# Nanobody variants against a small secreted protein

The target is a small secreted protein from leotiomyceta.

Target sequence, possibly a single domain: MQISQLLLATGLFASSILAAPITSSDWTILDMKCVCNGKNTSCTWTFGIDSGLGTTDCTFIVEASDASHANGGPSTCGAYTVSSGWSGEFDPTNGFTTLSVANEETGQIIWPAYTDEQLADGNVVKPDQSYAPTAFP

Starting nanobody, numbered sequentially along the chain: QWQLVESGGGLVQAGGSLRLSCTASGFTIKFYAMGWYRQTAGNEREWVAFILPKGIARYADSVKGRFTISRDNAKNTVYLQMNSLKPEDTAVYYCAAYDLFLNRITHWGQGTPVTVSS

Backbone model:
């Protein structure tokens, strides 16, 4: 009886559509890199944002007298607003940077974080980091 | 109401091991960088280790190679495995949660004492 195929389709579309992979899709930050000039007065951040609907490329520049330890943004990258902040609250000499990557239209946000060691020497961070988005706080 | 509660401290002989746990209630650690500090009488708190949400960890030089921080987001718990303990590791150990949105530590545990006898 094709109620069982409708139940399979219902099982696929009712349960799986309600739990749809898109609503559970992680956002991936691709090829994260930060390159600072020799005087540490300018740092260029480059990365991709893949939320499952294609990749948005981001480049933004932080200019400050200690740029690798400064806050950056907000900047616009396609549908996303991006800001960054460095923290030495745990280890003031080997801290980490947190980004805010927000889609204002959907009200979703992630907070990718990278240690100074991961970003050292302009290295591209591998593996790429993925995050489950959440509603704005 | 939020809490961070440390456990697993105690008295241990030099060369021994302890595993500290820090369990959060009232909030999920999934969105936090988690860390451990320690403090001896009359001194400022000293950072020991931190771990980012995706598991990348950093350690103070004095504990690198001996201590391992880990997190289990499903249990809302962070751990500090302390091996090859020395008398200078004697301290009260504090768990801390760094809110990545607010960019500051927003939660502290009450501490668990660790004594390493020679």
């Amino acid at each position: 009886m094709q109620i069982s195929q409708l139940l399979l389709a219902t099982g696929l579309f009712a349960s799986s559509i309600l739990a749809a992979p898109i609503t559970s899709s992680d956002w991936t930050i691709l090829d994260m890199k930060c390159v600072c000039n020799g005087k540490n007065t300018s740092c260029t951040w480059t990365f991709g944002i893949d939320s499952g609907l294609g990749t948005t490329d981001c480049t933004f520049i932080v200019e400050a007298s200690d740029a690798s330890h400064a806050n950056g943004g907000p900047s616009t990258c396609g549908a996303y607003t991006v800001s960054s902040g460095w923290s030495g609250e745990f280890d003031p000499t080997n801290g980490f940077t947190t980004l805010s990557v927000a889609n204002e239209e959907t009200g979703q946000i992630i907070w990718p974080a990278y240690t100074d060691e991961q970003l050292a020497d302009g290295n591209v961070v591998k593996p790429d980091q993925s995050y489950a988005p959440t509603a704005f706080p | 109401q939020w809490q961070l509660v440390e456990s697993g401290g105690g008295l241990v002989q030099a060369g021994g091991s302890l595993r500290l746990s820090c369990t959060a209630s009232g909030f999920t650690i999934k969105f936090y960088a988690m860390g451990w500090y320690r403090q001896t009488a009359g001194n400022e708190r000293e950072w020991v280790a931190f771990i980012l949400p995706k598991g990348i960890a950093r350690y103070a030089d004095s504990v690198k190679g001996r201590f391992t921080i880990s997190r289990d987001n499903a249990k809302n718990t962070v751990y500090l495995q302390m091996n090859s303990l020395k008398p200078e590791d004697t301290a009260v150990y504090y768990c801390a949660a760094y809110d990545l949105f607010l960019n500051r530590i927003t939660h502290w545990g009450q501490g668990t004492p660790v004594t390493v006898s020679s």

All structures and outcomes here are computed predictions, and none has been confirmed by experiment.

## 1. Position 101

The first candidate puts leucine in place of Phe101 in the binder's CDR3, and it ranks far lower than the start. The phenylalanine lies against target Trp111 and Pro137, whereas the leucine variant cannot be placed reliably on the target. Hydrophobicity alone seems insufficient here, and Phe101 stays.

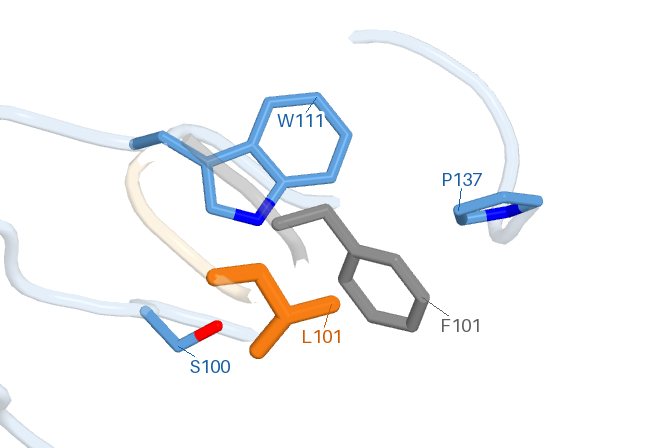
Leucine (orange) in place of Phe101 (gray), laid onto the earlier pose beside target Ser100, Trp111 and Pro137 (blue). Throughout, dashed lines are the polar contacts of just the one model drawn; only those that persist from model to model count as bonds in the text.

## 2. Position 100

Threonine in place of Leu100, also in CDR3, is predicted to diminish binding. Leucine reaches both Phe96 and Thr98 of the target, but the shorter, more polar threonine keeps only Thr98. Losing contact with the aromatic ring is the likely cost, and Leu100 is retained.

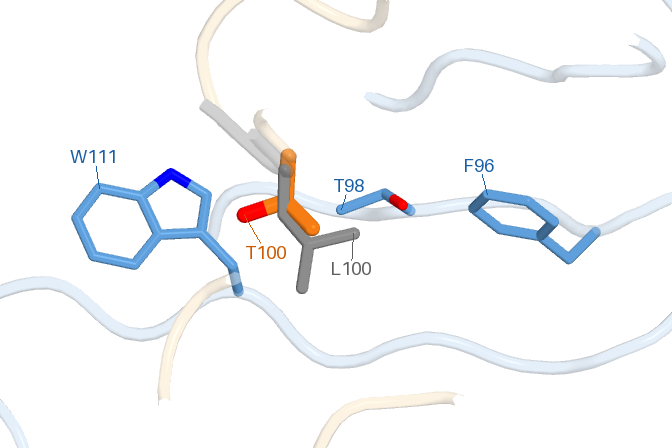
Threonine in place of Leu100, with target Phe96, Thr98 and Trp111.

## 3. Position 33

With tryptophan in place of Ala33 in CDR1, the candidate underperforms badly in silico and is dropped. Alanine just grazes target Phe90 and Phe96, and the variant yields no dependable complex. There is probably too little room for an indole beside those rings.

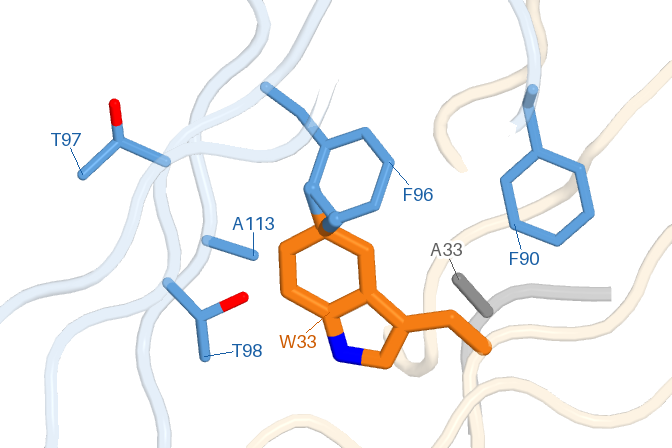
Tryptophan in place of Ala33, near target Phe90, Phe96, Thr98 and Ala113.

## 4. Positions 31, 35 and 100

This candidate combines isoleucine in place of Phe31, glutamate in place of Gly35 and tryptophan in place of Leu100. Computed binding goes down sharply. In the start, which remains the running best, CDR1's Phe31 rests on target Trp111 and Thr134, Gly35 brushes target Phe90, and Leu100 meets target Phe96 and Thr98. A buried charge or excess bulk could be responsible, but the variant's placement is uncertain and the mutations cannot be separated.

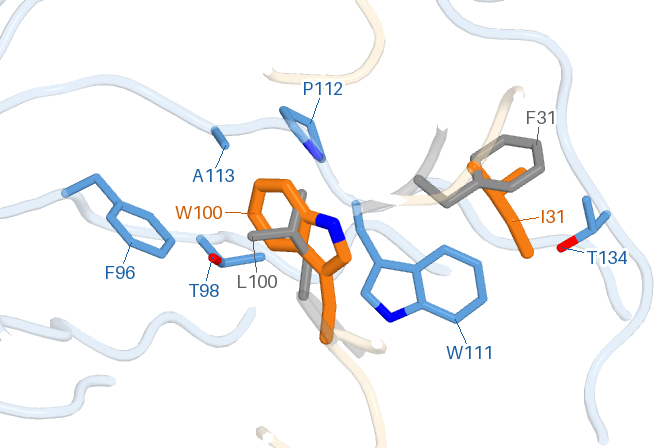
Tryptophan in place of Leu100 and isoleucine in place of Phe31, with target Phe96, Thr98, Trp111 and Thr134.

## 5. Positions 52, 58 and 100

Glutamine in place of Leu52, asparagine in place of Arg58 and phenylalanine in place of Leu100 are together predicted to be very harmful. In the starting CDR2, Leu52 nestles among target Phe96, Ala113, Tyr114 and Thr115, while Arg58 forms a salt bridge with target Glu117. The mutations make the first site polar, remove the charge from the second and enlarge the side chain facing target Thr98. No trustworthy pose emerges to show which matters most, and none is kept.

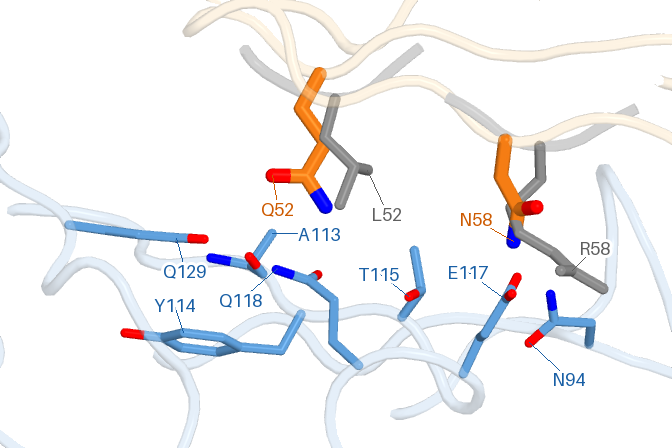
Glutamine in place of Leu52 and asparagine in place of Arg58, with target Ala113, Tyr114, Thr115 and Glu117.

## 6. Positions 31, 98 and 100

Next come glutamine in place of Phe31, isoleucine in place of Tyr98 and threonine in place of Leu100, a set that ranks far lower. In CDR3, Ile98 still meets target Phe90 and Phe96 but loses tyrosine's hydrogen bond to Ser87 and its contact with Glu89. Gln31 keeps target Trp111 without Thr134, and Thr100 leaves target Phe96 and Thr98 to merely skim Trp111. New hydrogen bonds from binder Tyr37 and Asn103 to the target backbone apparently cannot compensate, so the start stands.

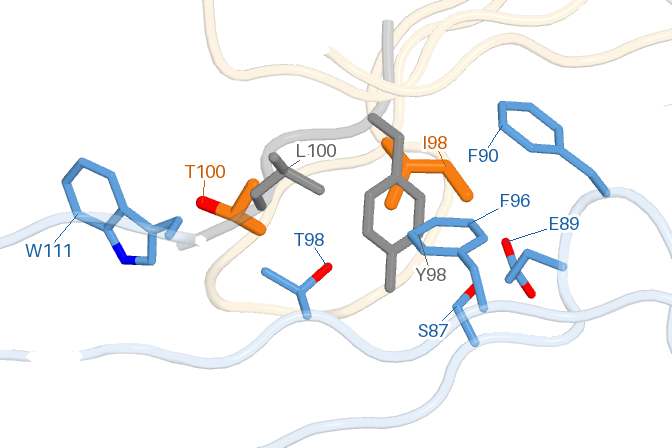
Isoleucine in place of Tyr98 and threonine in place of Leu100, with target Ser87, Glu89, Phe90 and Phe96.

## 7. Position 101

Asparagine in place of Phe101 is predicted to boost binding greatly. The smaller side chain gives up target Pro137, stays against Trp111 and adds a hydrogen bond to that tryptophan. An indole offers a polar NH as well as a hydrophobic face, and a polar partner plausibly gains more than the lost packing was worth. This becomes the running best.

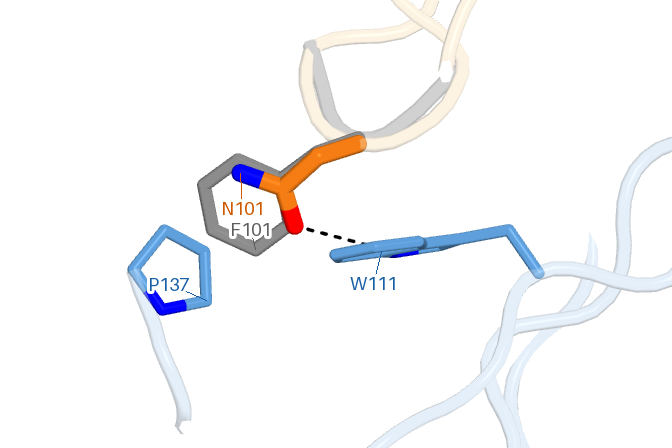
Asparagine in place of Phe101, with target Trp111 and Pro137.

## 8. Position 50

Leucine in place of Phe50 in CDR2 falls far below the running best in silico. The ring spans target Phe90, Phe96 and Thr115, and leucine no longer reaches the threonine. Target Phe96 also loses binder Leu100 while gaining Ala33. This suggests that the broad ring helps seat its neighbours too, and it is kept.

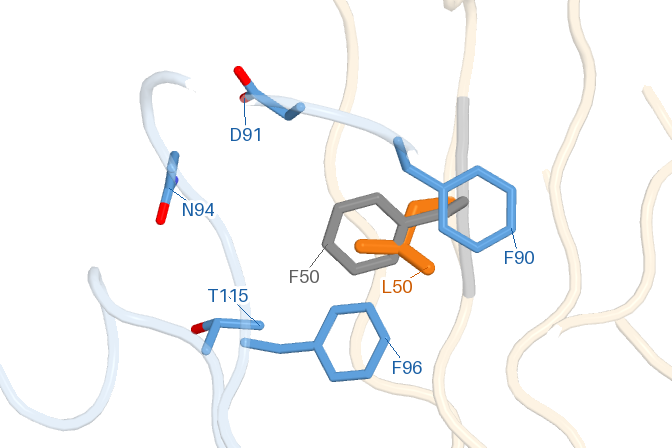
Leucine in place of Phe50, with target Phe90, Asn94, Phe96 and Thr115.

## 9. Positions 33, 101 and 103

With serine in place of Ala33, leucine in place of Asn101 and alanine in place of Asn103, computed binding drops steeply. The nanobody adopts a different pose. Leu101 lies along target Ser83, Ser84 and Thr98 through Ser100, Ala103 meets target Trp111, and Ser33 ends up near target Phe136, away from Phe90 and Phe96. Losing the Asn101 hydrogen bond may contribute, though this candidate does not isolate it. All three are discarded.

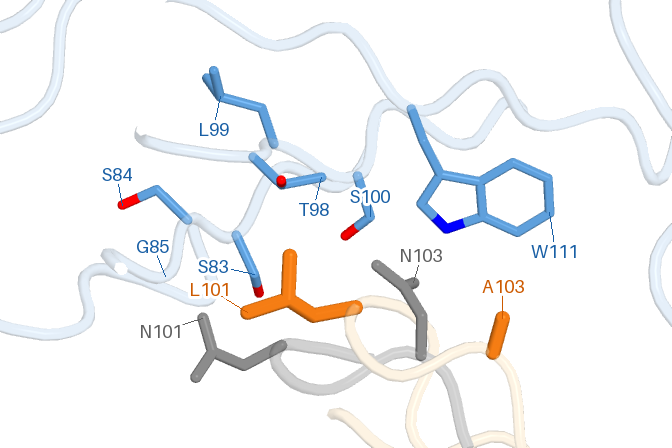
Leucine in place of Asn101 and alanine in place of Asn103, with the old binder laid onto the new pose near target Ser83, Ser84, Thr98 and Trp111.

## 10. Position 105

Arginine in place of Ile105 in CDR3 is predicted to be helpful. Isoleucine touches target Glu89 and Phe90. Arginine lets go of the ring and concentrates on the glutamate, with a salt bridge and a hydrogen bond from its own backbone, while binder Ala33 settles against target Phe96. Charge pairing is a reasonable explanation, and Arg105 joins Asn101 in the running best.

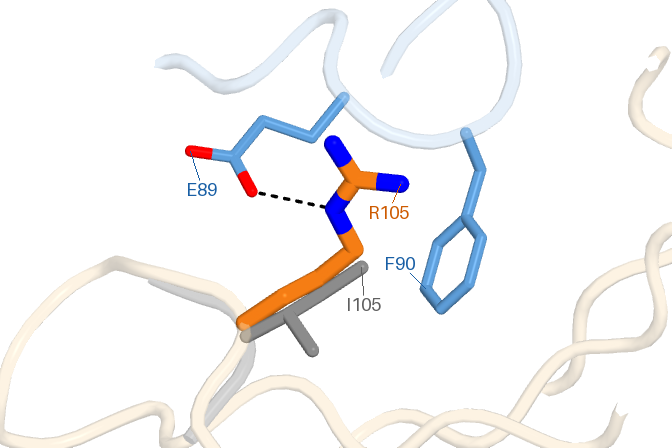
Arginine in place of Ile105, with target Glu89 and Phe90.

## 11. Positions 54, 58 and 104

Tryptophan in place of Lys54, tyrosine in place of Arg58 and tyrosine in place of Arg104 give a candidate that ranks much lower. In the running best, CDR2's Lys54 hydrogen-bonds to the backbone of target Ser130 and leans on Tyr131, Arg58 pairs with target Glu117, and CDR3's Arg104 lightly touches target Glu89. Bulky aromatics may spoil both fit and charge pairing, but there is no credible complex to inspect. The set is dropped.

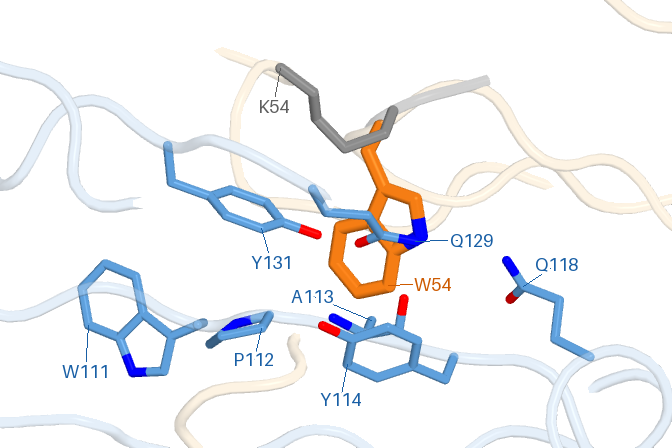
Tryptophan in place of Lys54, laid onto the earlier pose near target Tyr114, Gln129 and Tyr131.

## 12. Positions 31, 54 and 105

This candidate carries aspartate in place of Phe31, glutamine in place of Lys54 and isoleucine in place of Arg105. It outperforms the running best in silico. Asp31 stays against target Trp111 and now hydrogen-bonds to Thr134, while neighbouring binder Lys30 gains hydrogen bonds to target Thr134 and the Ala132 backbone. Gln54 preserves the contacts with target Ser130 and Tyr131 and adds Gln129.

Ile105, the starting residue, trades the salt bridge for target Phe90 and keeps the backbone hydrogen bond to Glu89. Binder Ala33 shifts from target Phe96 to Phe90, and Leu52 loses target Thr115. The polar network around CDR1 may outweigh the losses, but no single mutation can be credited. All three are carried forward.

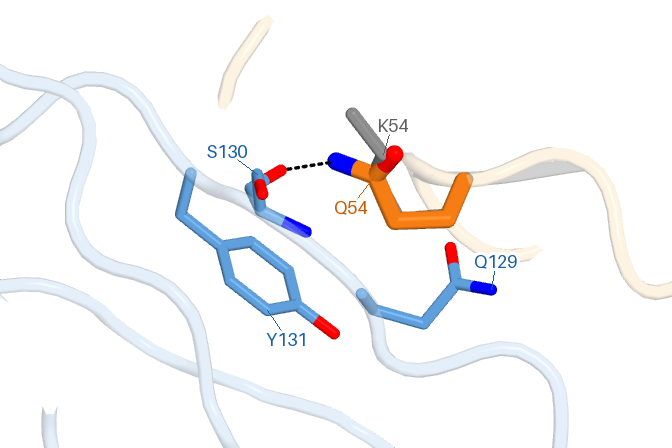
Glutamine in place of Lys54, with target Gln129, Ser130 and Tyr131.

## 13. Position 101

With leucine in place of Asn101 as the only mutation, computed binding goes down. Leucine contacts target Trp111 and Pro137, and binder Leu52 regains target Thr115, but the hydrogen bond to the tryptophan is gone. That bond appears to be worth more than the added packing, so Asn101 stays.

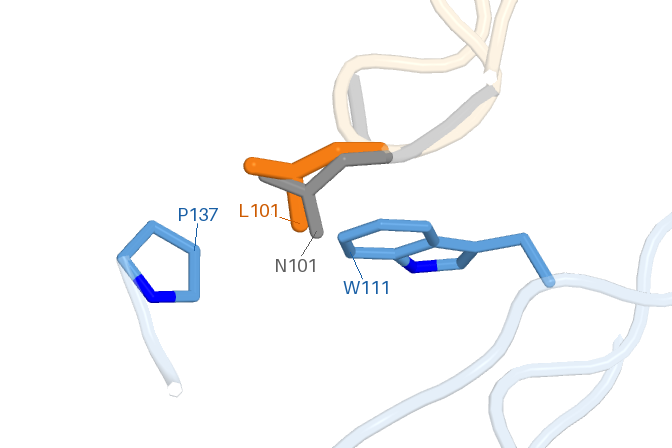
Leucine in place of Asn101, with target Trp111 and Pro137.

## 14. Positions 52, 58 and 102

Phenylalanine in place of Leu52, asparagine in place of Arg58 and alanine in place of Leu102 are predicted to diminish binding severely. Phe52 keeps leucine's partners and adds target Thr115, while CDR3 position 102 makes no consistent contact either way. Asn58 scarcely reaches target Asn94, Thr115 and Glu117, losing arginine's hydrogen bond and salt bridge. Binder Lys30, Ala33 and Phe50 also shed contacts. Position 58 is the natural suspect, although it is not tested alone, and the running best is unchanged.

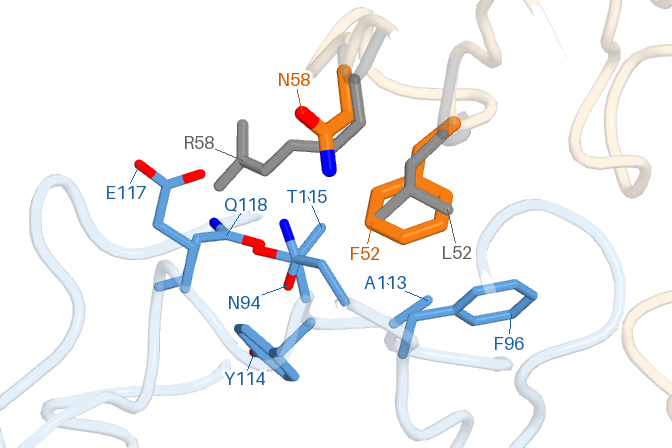
Phenylalanine in place of Leu52 and asparagine in place of Arg58, with target Asn94, Phe96, Thr115 and Glu117.

## 15. Position 103

Lysine in place of Asn103 in CDR3 is predicted to be harmless, ranking about level. Asparagine only brushes target Glu89 and Thr98. Lysine reaches target Gly85, while binder Leu100 slips off target Phe96. The gain and loss may cancel, and the mutation is not adopted.

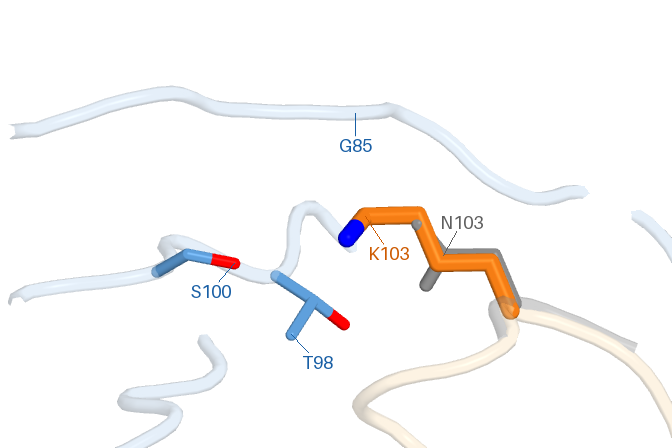
Lysine in place of Asn103, with target Gly85, Thr98 and Ser100.

## The resulting design

Candidate 12 is the overall best and ranks far higher than the start, with a confidently predicted interface. It has aspartate in place of Phe31, glutamine in place of Lys54 and asparagine in place of Phe101.

Final sequence: QWQLVESGGGLVQAGGSLRLSCTASGFTIKDYAMGWYRQTAGNEREWVAFILPQGIARYADSVKGRFTISRDNAKNTVYLQMNSLKPEDTAVYYCAAYDLNLNRITHWGQGTPVTVSS

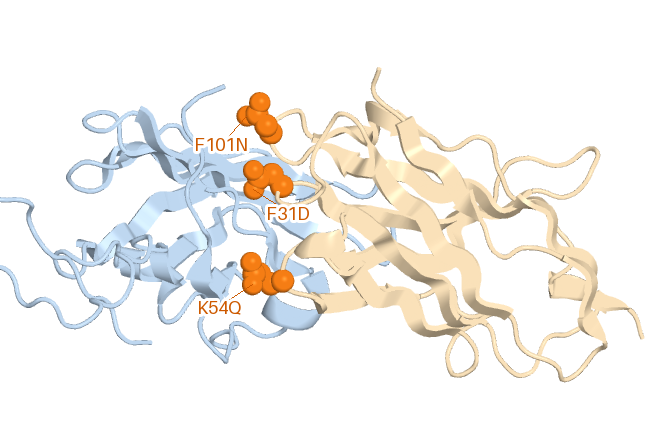
The final complex, with the target pale blue, the binder pale orange and side chains that differ from the start as orange spheres.

## What the predictions favor

The predictions favor a hydrophobic core over target Phe90 and Phe96, built from binder framework residues Tyr37 and Trp47 together with Phe50, Leu52, Tyr98 and Leu100. Single mutations support an aromatic ring at 50, leucine over threonine at 100 and a small residue at 33.

Around that core, they favor well-matched polar side chains. The clearest case is Asn101, which hydrogen-bonds to target Trp111. Support for Asp31 at target Thr134, Gln54 at Ser130, the Tyr98 hydroxyl at Ser87 and Arg58 at Glu117 comes only from combined mutations. Binder position 105 accepts isoleucine or arginine, with arginine ahead when compared alone, and 103 tolerates lysine.

The changes to avoid, on these predictions, are great bulk at 33, leucine at 101, trimming the side chains at 50 or 100 and, less certainly, removing the long, positive side chain at 58.